Interviewer: The target is a crossover junction endodeoxyribonuclease from unclassified Caudoviricetes: MTIEFTVPYPVRKSAWTKRYGFNAYWAGKKPCVRAADARDLEALVRLCLRQQGIPVRLFEKPVTISFWHNTRMDIDNHAAIEKMTVDAIKGWLLRNDDRRHYREKHSFFHDENYMRVVISDEA

The starting antibody Fv, numbered sequentially along each chain (H: heavy, L: light, target residues unprefixed), is: VH: QVQLKESGPGLVAPSQSLSITCTVSGFSLDDSDLNWIRQPPGKGLEWLGMILGIGIVFYNSALKSRLSITKDNSKSQVFLKMNSLQTDDTARYYCARSMPGENGAFDIYYWGQGTLVTVSA VL: DIQMTQTTSSLSASLGDRVTISCRASHDVLGELNWYQQKPDGTLKLLIYYANKLQSGVPSRFSGSGSGTDYSLTISNLEQEDVATYFCQQTWSAPYTFGGGTKLEIK

Backbone model:
């Protein structure tokens, strides 16, 4: 089974990287601000799942999740965005994010004006 | 204290464009989502679209080709533009604040008082 | 799009009565259903969110129930201030559609 969804960028992509980039996520934010940013991104991800007709259906086999980004950040600086995205799909597509349920993560760049997310249990 | 106030043109001719400003106070537009909803006289409510705190916009697909929602955080203002007006676009236009609920729902907690727009020749 | 139907467009009841307003969704909305009160002056406020959760400051005589596609707002012990139009709204997916409204009058 393979599920794909997308998350649009704001008109100003600097708002995306400034709020959710790895350095912004860890650099000096108050705990309440960091928690609010995580909730907002998680709510956006779930909105996109609903909007794109992705049913609530847990994968039964271990999954690989692949991400495509179009930002100026180095690829590894998307780790916080990717973590919050996975947290948002727990209970919707994933039972849990431990190694028994989530085996592999891949990160790519693309040129589209959205983040692309692909979840698959196919080898 | 949370307040939202819509300001619009009142009367507009058919085929023209509508521009409405929502001015907010008591909260930051960076941290809240703003909805536009309209109500034709004697009829129900129609959701038009929403701009998120981060600046992503979602539109009612039936109206998307005619709508633009933008904001200026420094002025605490959100803007609705609607093109190609017809007489059935006559309605009271509301701006309304929502915030994410559980499971990604966006519940509306505060409404403006609305501004009447009449589309008439 | 998810369509919301309130089959009763107007309702007349006596002070102290208990009334129930129904709302039906065209698709399962998984409890993502809000109720709003619109006073005669046009003022709107949230009463109930997530089908049955009472918003802060709303009297406990208001309650919500339902699941799947069928939802209800119940008003117990009607008071004069309850004269209003009541709208349901699904908050599952955009467009976040409203029911047609139910106007409540007191006789």
């Amino acid at each position: 089974m393979t599920i794909e969804f997308t998350v649009p960028y704001p008109v100003r992509k600097s708002a995306w990287t400034k709020r959710y980039g790895f350095n912004a996520y860890w650099a000096g934010k108050k705990p309440c601000v960091r928690a609010a940013d995580a909730r907002d991104l998680e709510a956006l991800v779930r909105l996109c799942l609903r909007q794109q007709g992705i049913p609530v259906r847990l994968f039964e086999k271990p999954v690989t999740i692949s991400f495509w980004h179009n930002t100026r950040m180095d690829i590894d600086n998307h780790a916080a965005i990717e973590k919050m995205t996975v947290d948002a799909i727990k209970g919707w597509l994933l039972r849990n994010d431990d190694r028994r349920h989530y085996r592999e993560k891949h990160s790519f760049f693309h040129d589209e004006n959205y983040m692309r997310v692909v979840i698959s249990d196919e080898a | 204290q949370v307040q939202l106030k819509e300001s619009g043109p009142g009367l507009v001719a058919p085929s023209q464009s509508l521009s409405i400003t929502c001015t907010v106070s008591g909260f930051s537009l960076d941290d809240s989502d703003l909805n536009w909803i309209r109500q034709p006289p004697g009829k129900g409510l129609e959701w038009l679209g929403m701009i998120l705190g981060i600046g992503i916009v979602f539109y009612n697909s039936a109206l998307k080709s005619r709508l633009s929602i933008t904001k200026d955080n420094s002025k605490s203002q959100v803007f609705l533009k609607m093109n190609s007006l017809q007489t059935d676009d006559t309605a009271r236009y509301y701006c309304a604040r929502s915030m994410p609920g559980e499971n990604g729902a966006f519940d509306i907690y505060y409404w403006g008082q609305g501004t009447l727009v009449t589309v008439s020749a | 799009d998810i369509q919301m139907t309130q089959t009763t467009s107007s309702l007349s009841a006596s002070l102290g009565d208990r009334v129930t307003i129904s709302c039906r969704a065209s698709h399962d909305v998984l409890g993502e259903l809000n109720w709003y009160q619109q006073k005669p002056d046009g003022t709107l406020k949230l009463l109930i969110y997530y089908a049955n959760k009472l918003q802060s400051g709303v009297p406990s005589r208001f309650s919500g129930s339902g699941s799947g596609t069928d939802y209800s707002l119940t008003i117990s012990n009607l008071e004069q201030e309850d004269v209003a139009t009541y709208f349901c709204q699904q908050t599952w997916s955009a467009p976040y559609t409203f029911g047609g409204g139910t106007k409540l009058e007191i006789k």

Designer: Every structure and outcome here is a computed prediction, with no laboratory measurement behind it.

Interviewer: What does H:D30E+H:F58L do, in CDR-H1 and CDR-H2?

Designer: Predicted binding is reduced, so the starting design remains the incumbent. H:E30 preserves the backbone hydrogen bond to R19. H:F58 lies against L44 and L47, whereas leucine reaches only L47, so thinner hydrophobic coverage is a plausible cause.

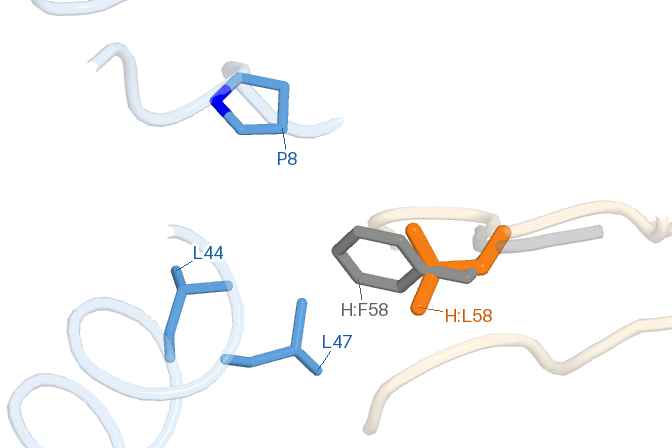
H:F58L near target P8, L44 and L47, with the old side chain gray, the new one orange and target residues blue. Each close-up shows one of several predicted models, with close polar atoms joined by dashes; the text counts only contacts that most of the models share.

Interviewer: And H:P100V+H:G104L, in CDR-H3?

Designer: The modelled interaction gets stronger, making this the incumbent. H:V100 adds R39 to proline's contact with A43. Where glycine only grazes the target, H:L104 settles against R39, E42, A43 and R46, probably covering the nonpolar stems of the charged side chains. L:S93 gains a hydrogen bond to Q51, although several R50 contacts disappear.

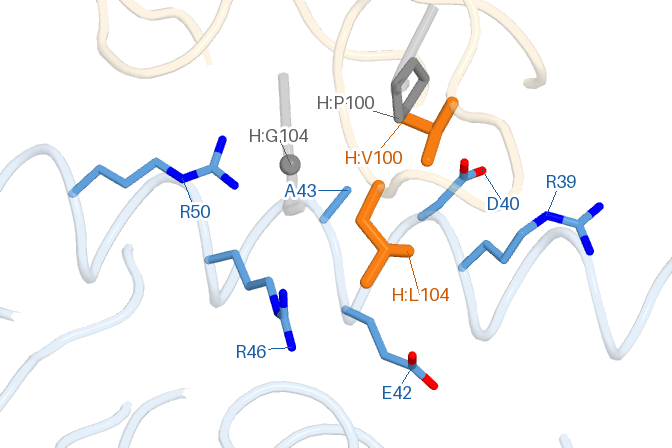
H:G104L+H:P100V beside target R39, E42, A43 and R46.

Interviewer: How about H:V100A+H:L104I at the same positions?

Designer: Computed binding goes down. Alanine hardly reaches A43, and neither new side chain holds R39. The L:S93 bond also goes, while L:T91 regains one to R50. Reach toward R39 may matter, but the substitutions' effects cannot be separated.

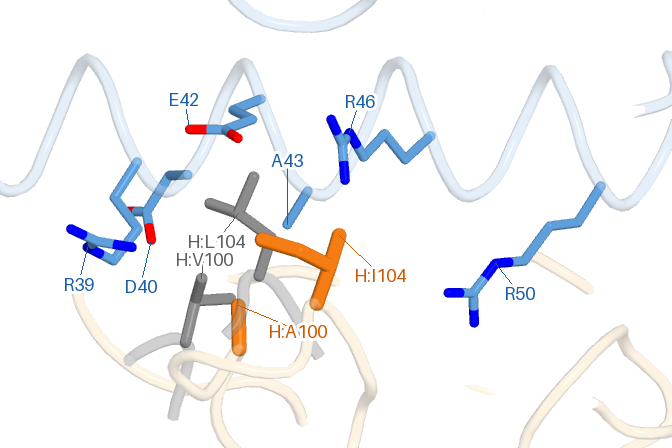
H:L104I+H:V100A beside target R39, E42, A43 and R46.

Interviewer: What follows from H:I54W+H:I56L+H:F106V, across CDR-H2 and CDR-H3?

Designer: Predicted binding is sharply reduced, and the complex cannot be placed reliably. In the incumbent, H:I54 meets A15, W16 and Y20, H:I56 meets P8, Y9, P10 and L44, and H:F106 covers A43 and L47. Reshaping these hydrophobic contacts together may spoil the fit.

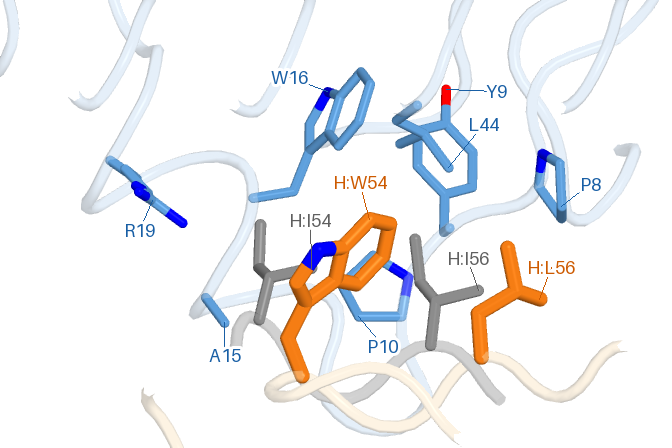
H:I54W+H:I56L near target P8, Y9, P10, A15, W16 and L44.

Interviewer: What about H:G101A+H:L104P in CDR-H3?

Designer: The modelled interaction gets much weaker. Neither new residue keeps a stable contact, so the light touch of H:G101 on R39 and leucine's whole patch vanish. H:F58, H:V100 and H:F106 lose contacts too. Replacing glycine and adding proline both restrict the backbone, which could distort the loop.

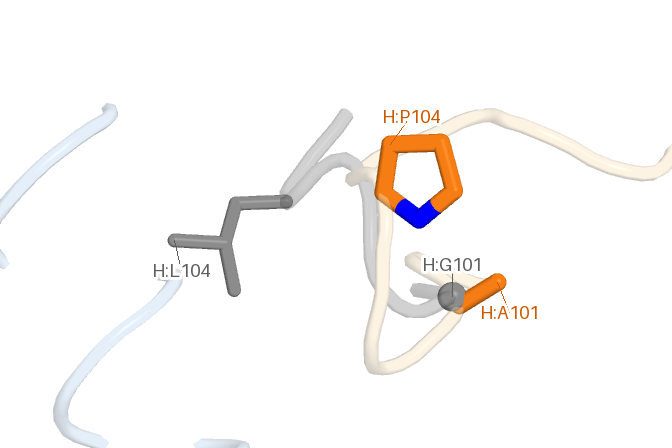
H:L104P+H:G101A, with the earlier binder laid onto the new pose.

Interviewer: And H:L104V+L:S93Y, which brings in CDR-L3?

Designer: Predicted binding is essentially unchanged, so the incumbent stays. The shorter valine retains E42 and A43 but misses R39 and R46. Tyrosine exchanges serine's hydrogen bond for close contact with R50 and Q51, possibly compensating.

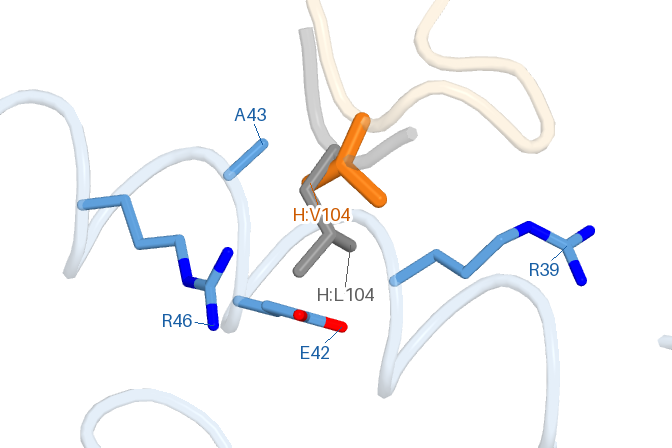
H:L104V beside target R39, E42, A43 and R46.

Interviewer: What comes of H:F58K+H:V100L+L:E32G, the light-chain change being in CDR-L1?

Designer: Computed binding goes down steeply, with no trustworthy arrangement of the complex. Lysine puts a charge where phenylalanine meets L44 and L47, leucine enlarges the side chain by R39 and A43, and glycine cannot form the L:E32 salt bridge to R50. Any of these could contribute.

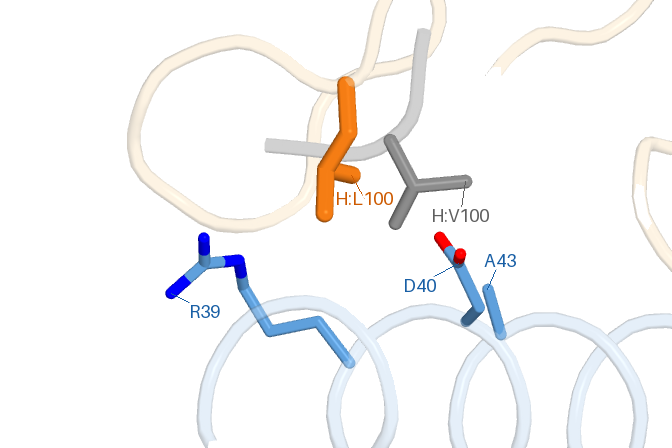
H:V100L laid onto the incumbent's pose, near target R39, D40 and A43.

Interviewer: How does L:S93E+L:A94L fare in CDR-L3?

Designer: Computed binding holds about level. Leucine keeps the backbone bond to Q51 and nestles against L47 and Q51. Glutamate gives up serine's hydrogen bond and only brushes R50 and Q51, while the L:E32 salt bridge disappears. Gains and losses may cancel.

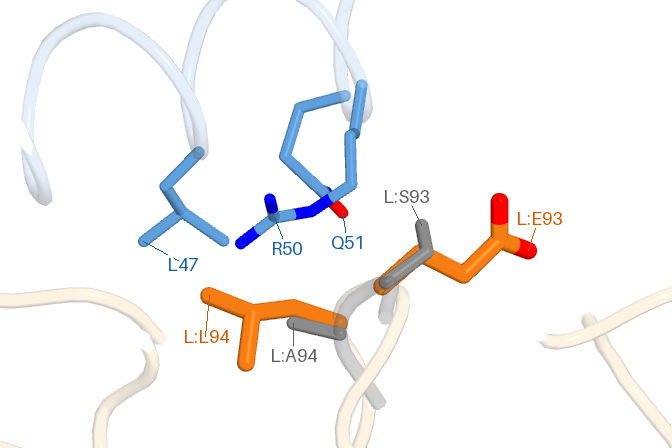
L:A94L+L:S93E beside target L47, R50 and Q51.

Interviewer: And H:D30E+H:I54F+H:F106R, across the heavy-chain loops?

Designer: This is predicted to diminish binding. H:E30 loses the bond to R19, and H:F54 shifts toward R19, keeping Y20 but leaving A15 and W16. Arginine bonds to the A43 backbone but abandons L47, and H:F58 loses L44. New contacts from H:M50 to L47 and H:G101 to R39 apparently cannot make up the difference.

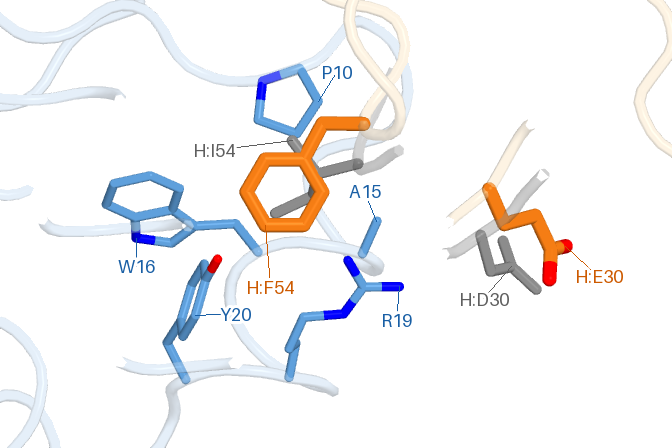
H:I54F+H:D30E near target A15, W16, R19 and Y20.

Interviewer: What does H:G53S+L:S93V+L:A94V do, in CDR-H2 and CDR-L3?

Designer: It is predicted to boost binding and becomes the incumbent. Serine supplies a hydroxyl that glycine lacks, and hydrogen-bonds to R19. L:V93 trades its bond to Q51 for a snug fit against R50 and Q51. L:V94 leans on Q51 while preserving its backbone bond. The L:E32 salt bridge is lost, so it appears dispensable here. No substitution earns the credit alone.

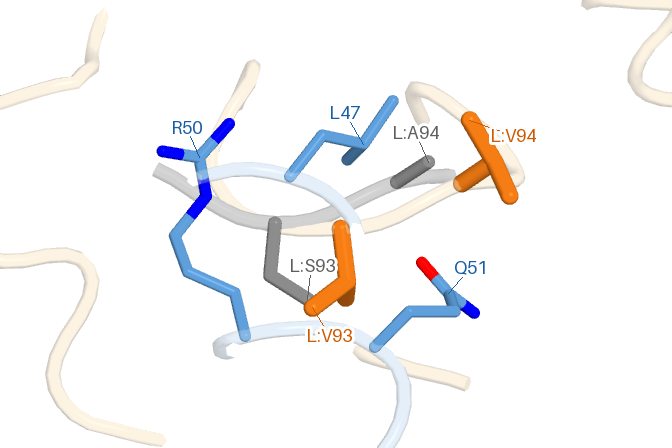
L:S93V+L:A94V beside target L47, R50 and Q51.

Interviewer: What about H:I54V+L:T91S+L:W92Y, in those same loops?

Designer: Predicted binding is practically unchanged. H:V54 loses W16, and L:S91 skims R50 just as threonine does. L:Y92 maintains the backbone bond and contact with R50 but leaves the target's W92, which L:L30 picks up. L:V94 loosens against Q51. These smaller relatives seem tolerated, though the incumbent stays.

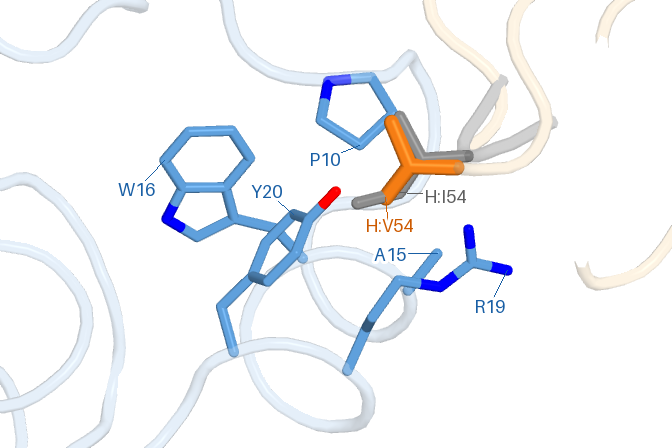
H:I54V near target A15, W16, R19 and Y20.

Interviewer: And H:S53D+H:G55Y+H:L104P, in CDR-H2 and CDR-H3?

Designer: The modelled interaction gets far weaker, and its geometry is uncertain. Aspartate replaces the serine bonded to R19, and tyrosine adds bulk where glycine sits near P10 and V11. Proline replaces the leucine spanning R39 to R46. It also features in round five's collapse, making it a suspect, though it is never tested alone.

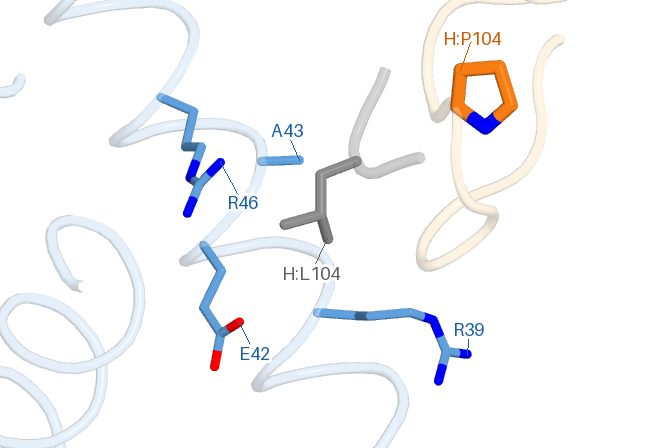
H:L104P laid onto the incumbent's pose, near target R39, E42, A43 and R46.

Interviewer: How does H:I56V+H:I108M turn out, again in CDR-H2 and CDR-H3?

Designer: Computed binding barely moves, and neither substitution is kept. Valine loses Y9 but holds P8, P10 and L44, and H:L52 now meets L44 too. H:108 has no lasting target contact with either side chain.

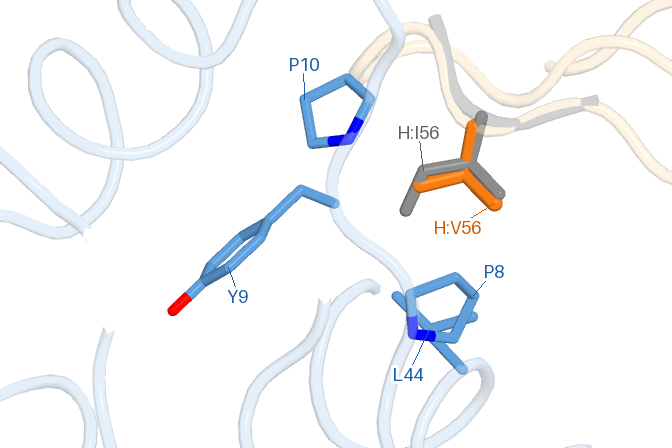
H:I56V beside target P8, Y9, P10 and L44.

Interviewer: What happens with H:I54V+H:N103D+H:F106Y in those loops?

Designer: The modelled interaction stays much the same, as does the incumbent. Valine loses W16 and Y20, and H:103 engages the target neither before nor after. Tyrosine keeps a ring against A43 and L47, and swaps nonpolar contact with L44 for a hydrogen bond to its backbone, perhaps an even trade.

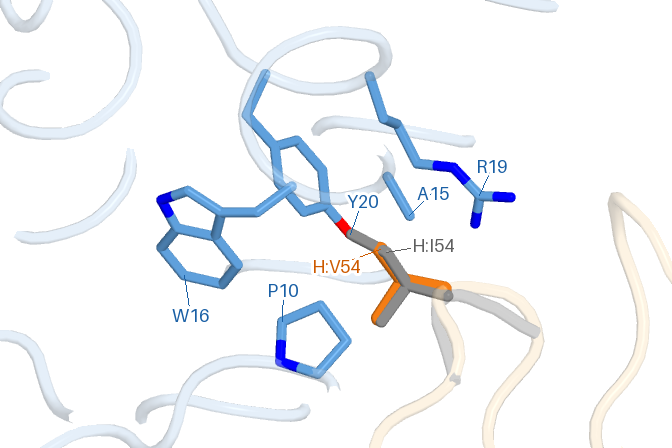
H:I54V near target A15, W16, R19 and Y20.

Interviewer: And L:E32H+L:W92Y, in CDR-L1 and CDR-L3?

Designer: Predicted binding is about unchanged. Histidine rests against R50, which glutamate no longer holds, and L:T91 regains its backbone bond there. Tyrosine again keeps R50 and cedes the target's W92 to L:L30, while L:V94 eases off Q51. The extra R50 contacts bring no clear net gain.

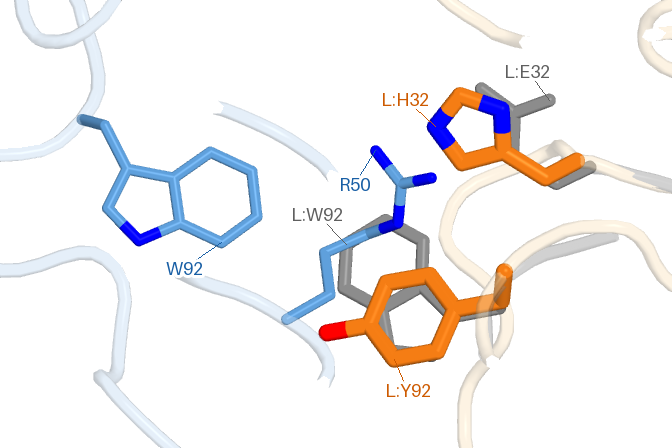
L:W92Y+L:E32H beside target R50 and W92.

Interviewer: Which design comes out best overall?

Designer: The incumbent from round ten, carrying H:G53S+H:P100V+H:G104L+L:S93V+L:A94V. Its interface is confidently modelled, and predicted binding is improved over the start: VH: QVQLKESGPGLVAPSQSLSITCTVSGFSLDDSDLNWIRQPPGKGLEWLGMILSIGIVFYNSALKSRLSITKDNSKSQVFLKMNSLQTDDTARYYCARSMVGENLAFDIYYWGQGTLVTVSA VL: DIQMTQTTSSLSASLGDRVTISCRASHDVLGELNWYQQKPDGTLKLLIYYANKLQSGVPSRFSGSGSGTDYSLTISNLEQEDVATYFCQQTWVVPYTFGGGTKLEIK

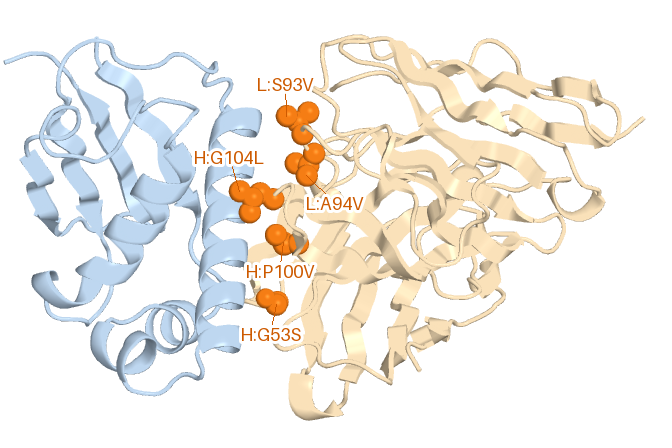
The final complex, target pale blue and binder pale orange, with side chains that differ from the start as orange spheres.

Interviewer: What does this target want from a binder?

Designer: The predictions favor hydrophobic coverage of the helix running from R39 to Q51: valine at H:100 and leucine at H:104 around R39 and A43, and aromatic rings at H:58 and H:106 over L44 and L47. Isoleucine or valine suits H:54, by A15 and R19, and H:56, by P8 and P10.

Around that core, they favor hydrogen bonds to R19 from serine at H:53 and the H:D30 backbone, an aromatic L:92 against R50, and valines at L:93 and L:94 by Q51.

They disfavor combinations containing proline at H:104, bulky aromatics at H:54 or H:55, or positive charge at H:58 or H:106. Because substitutions always come in groups, each individual preference remains an inference.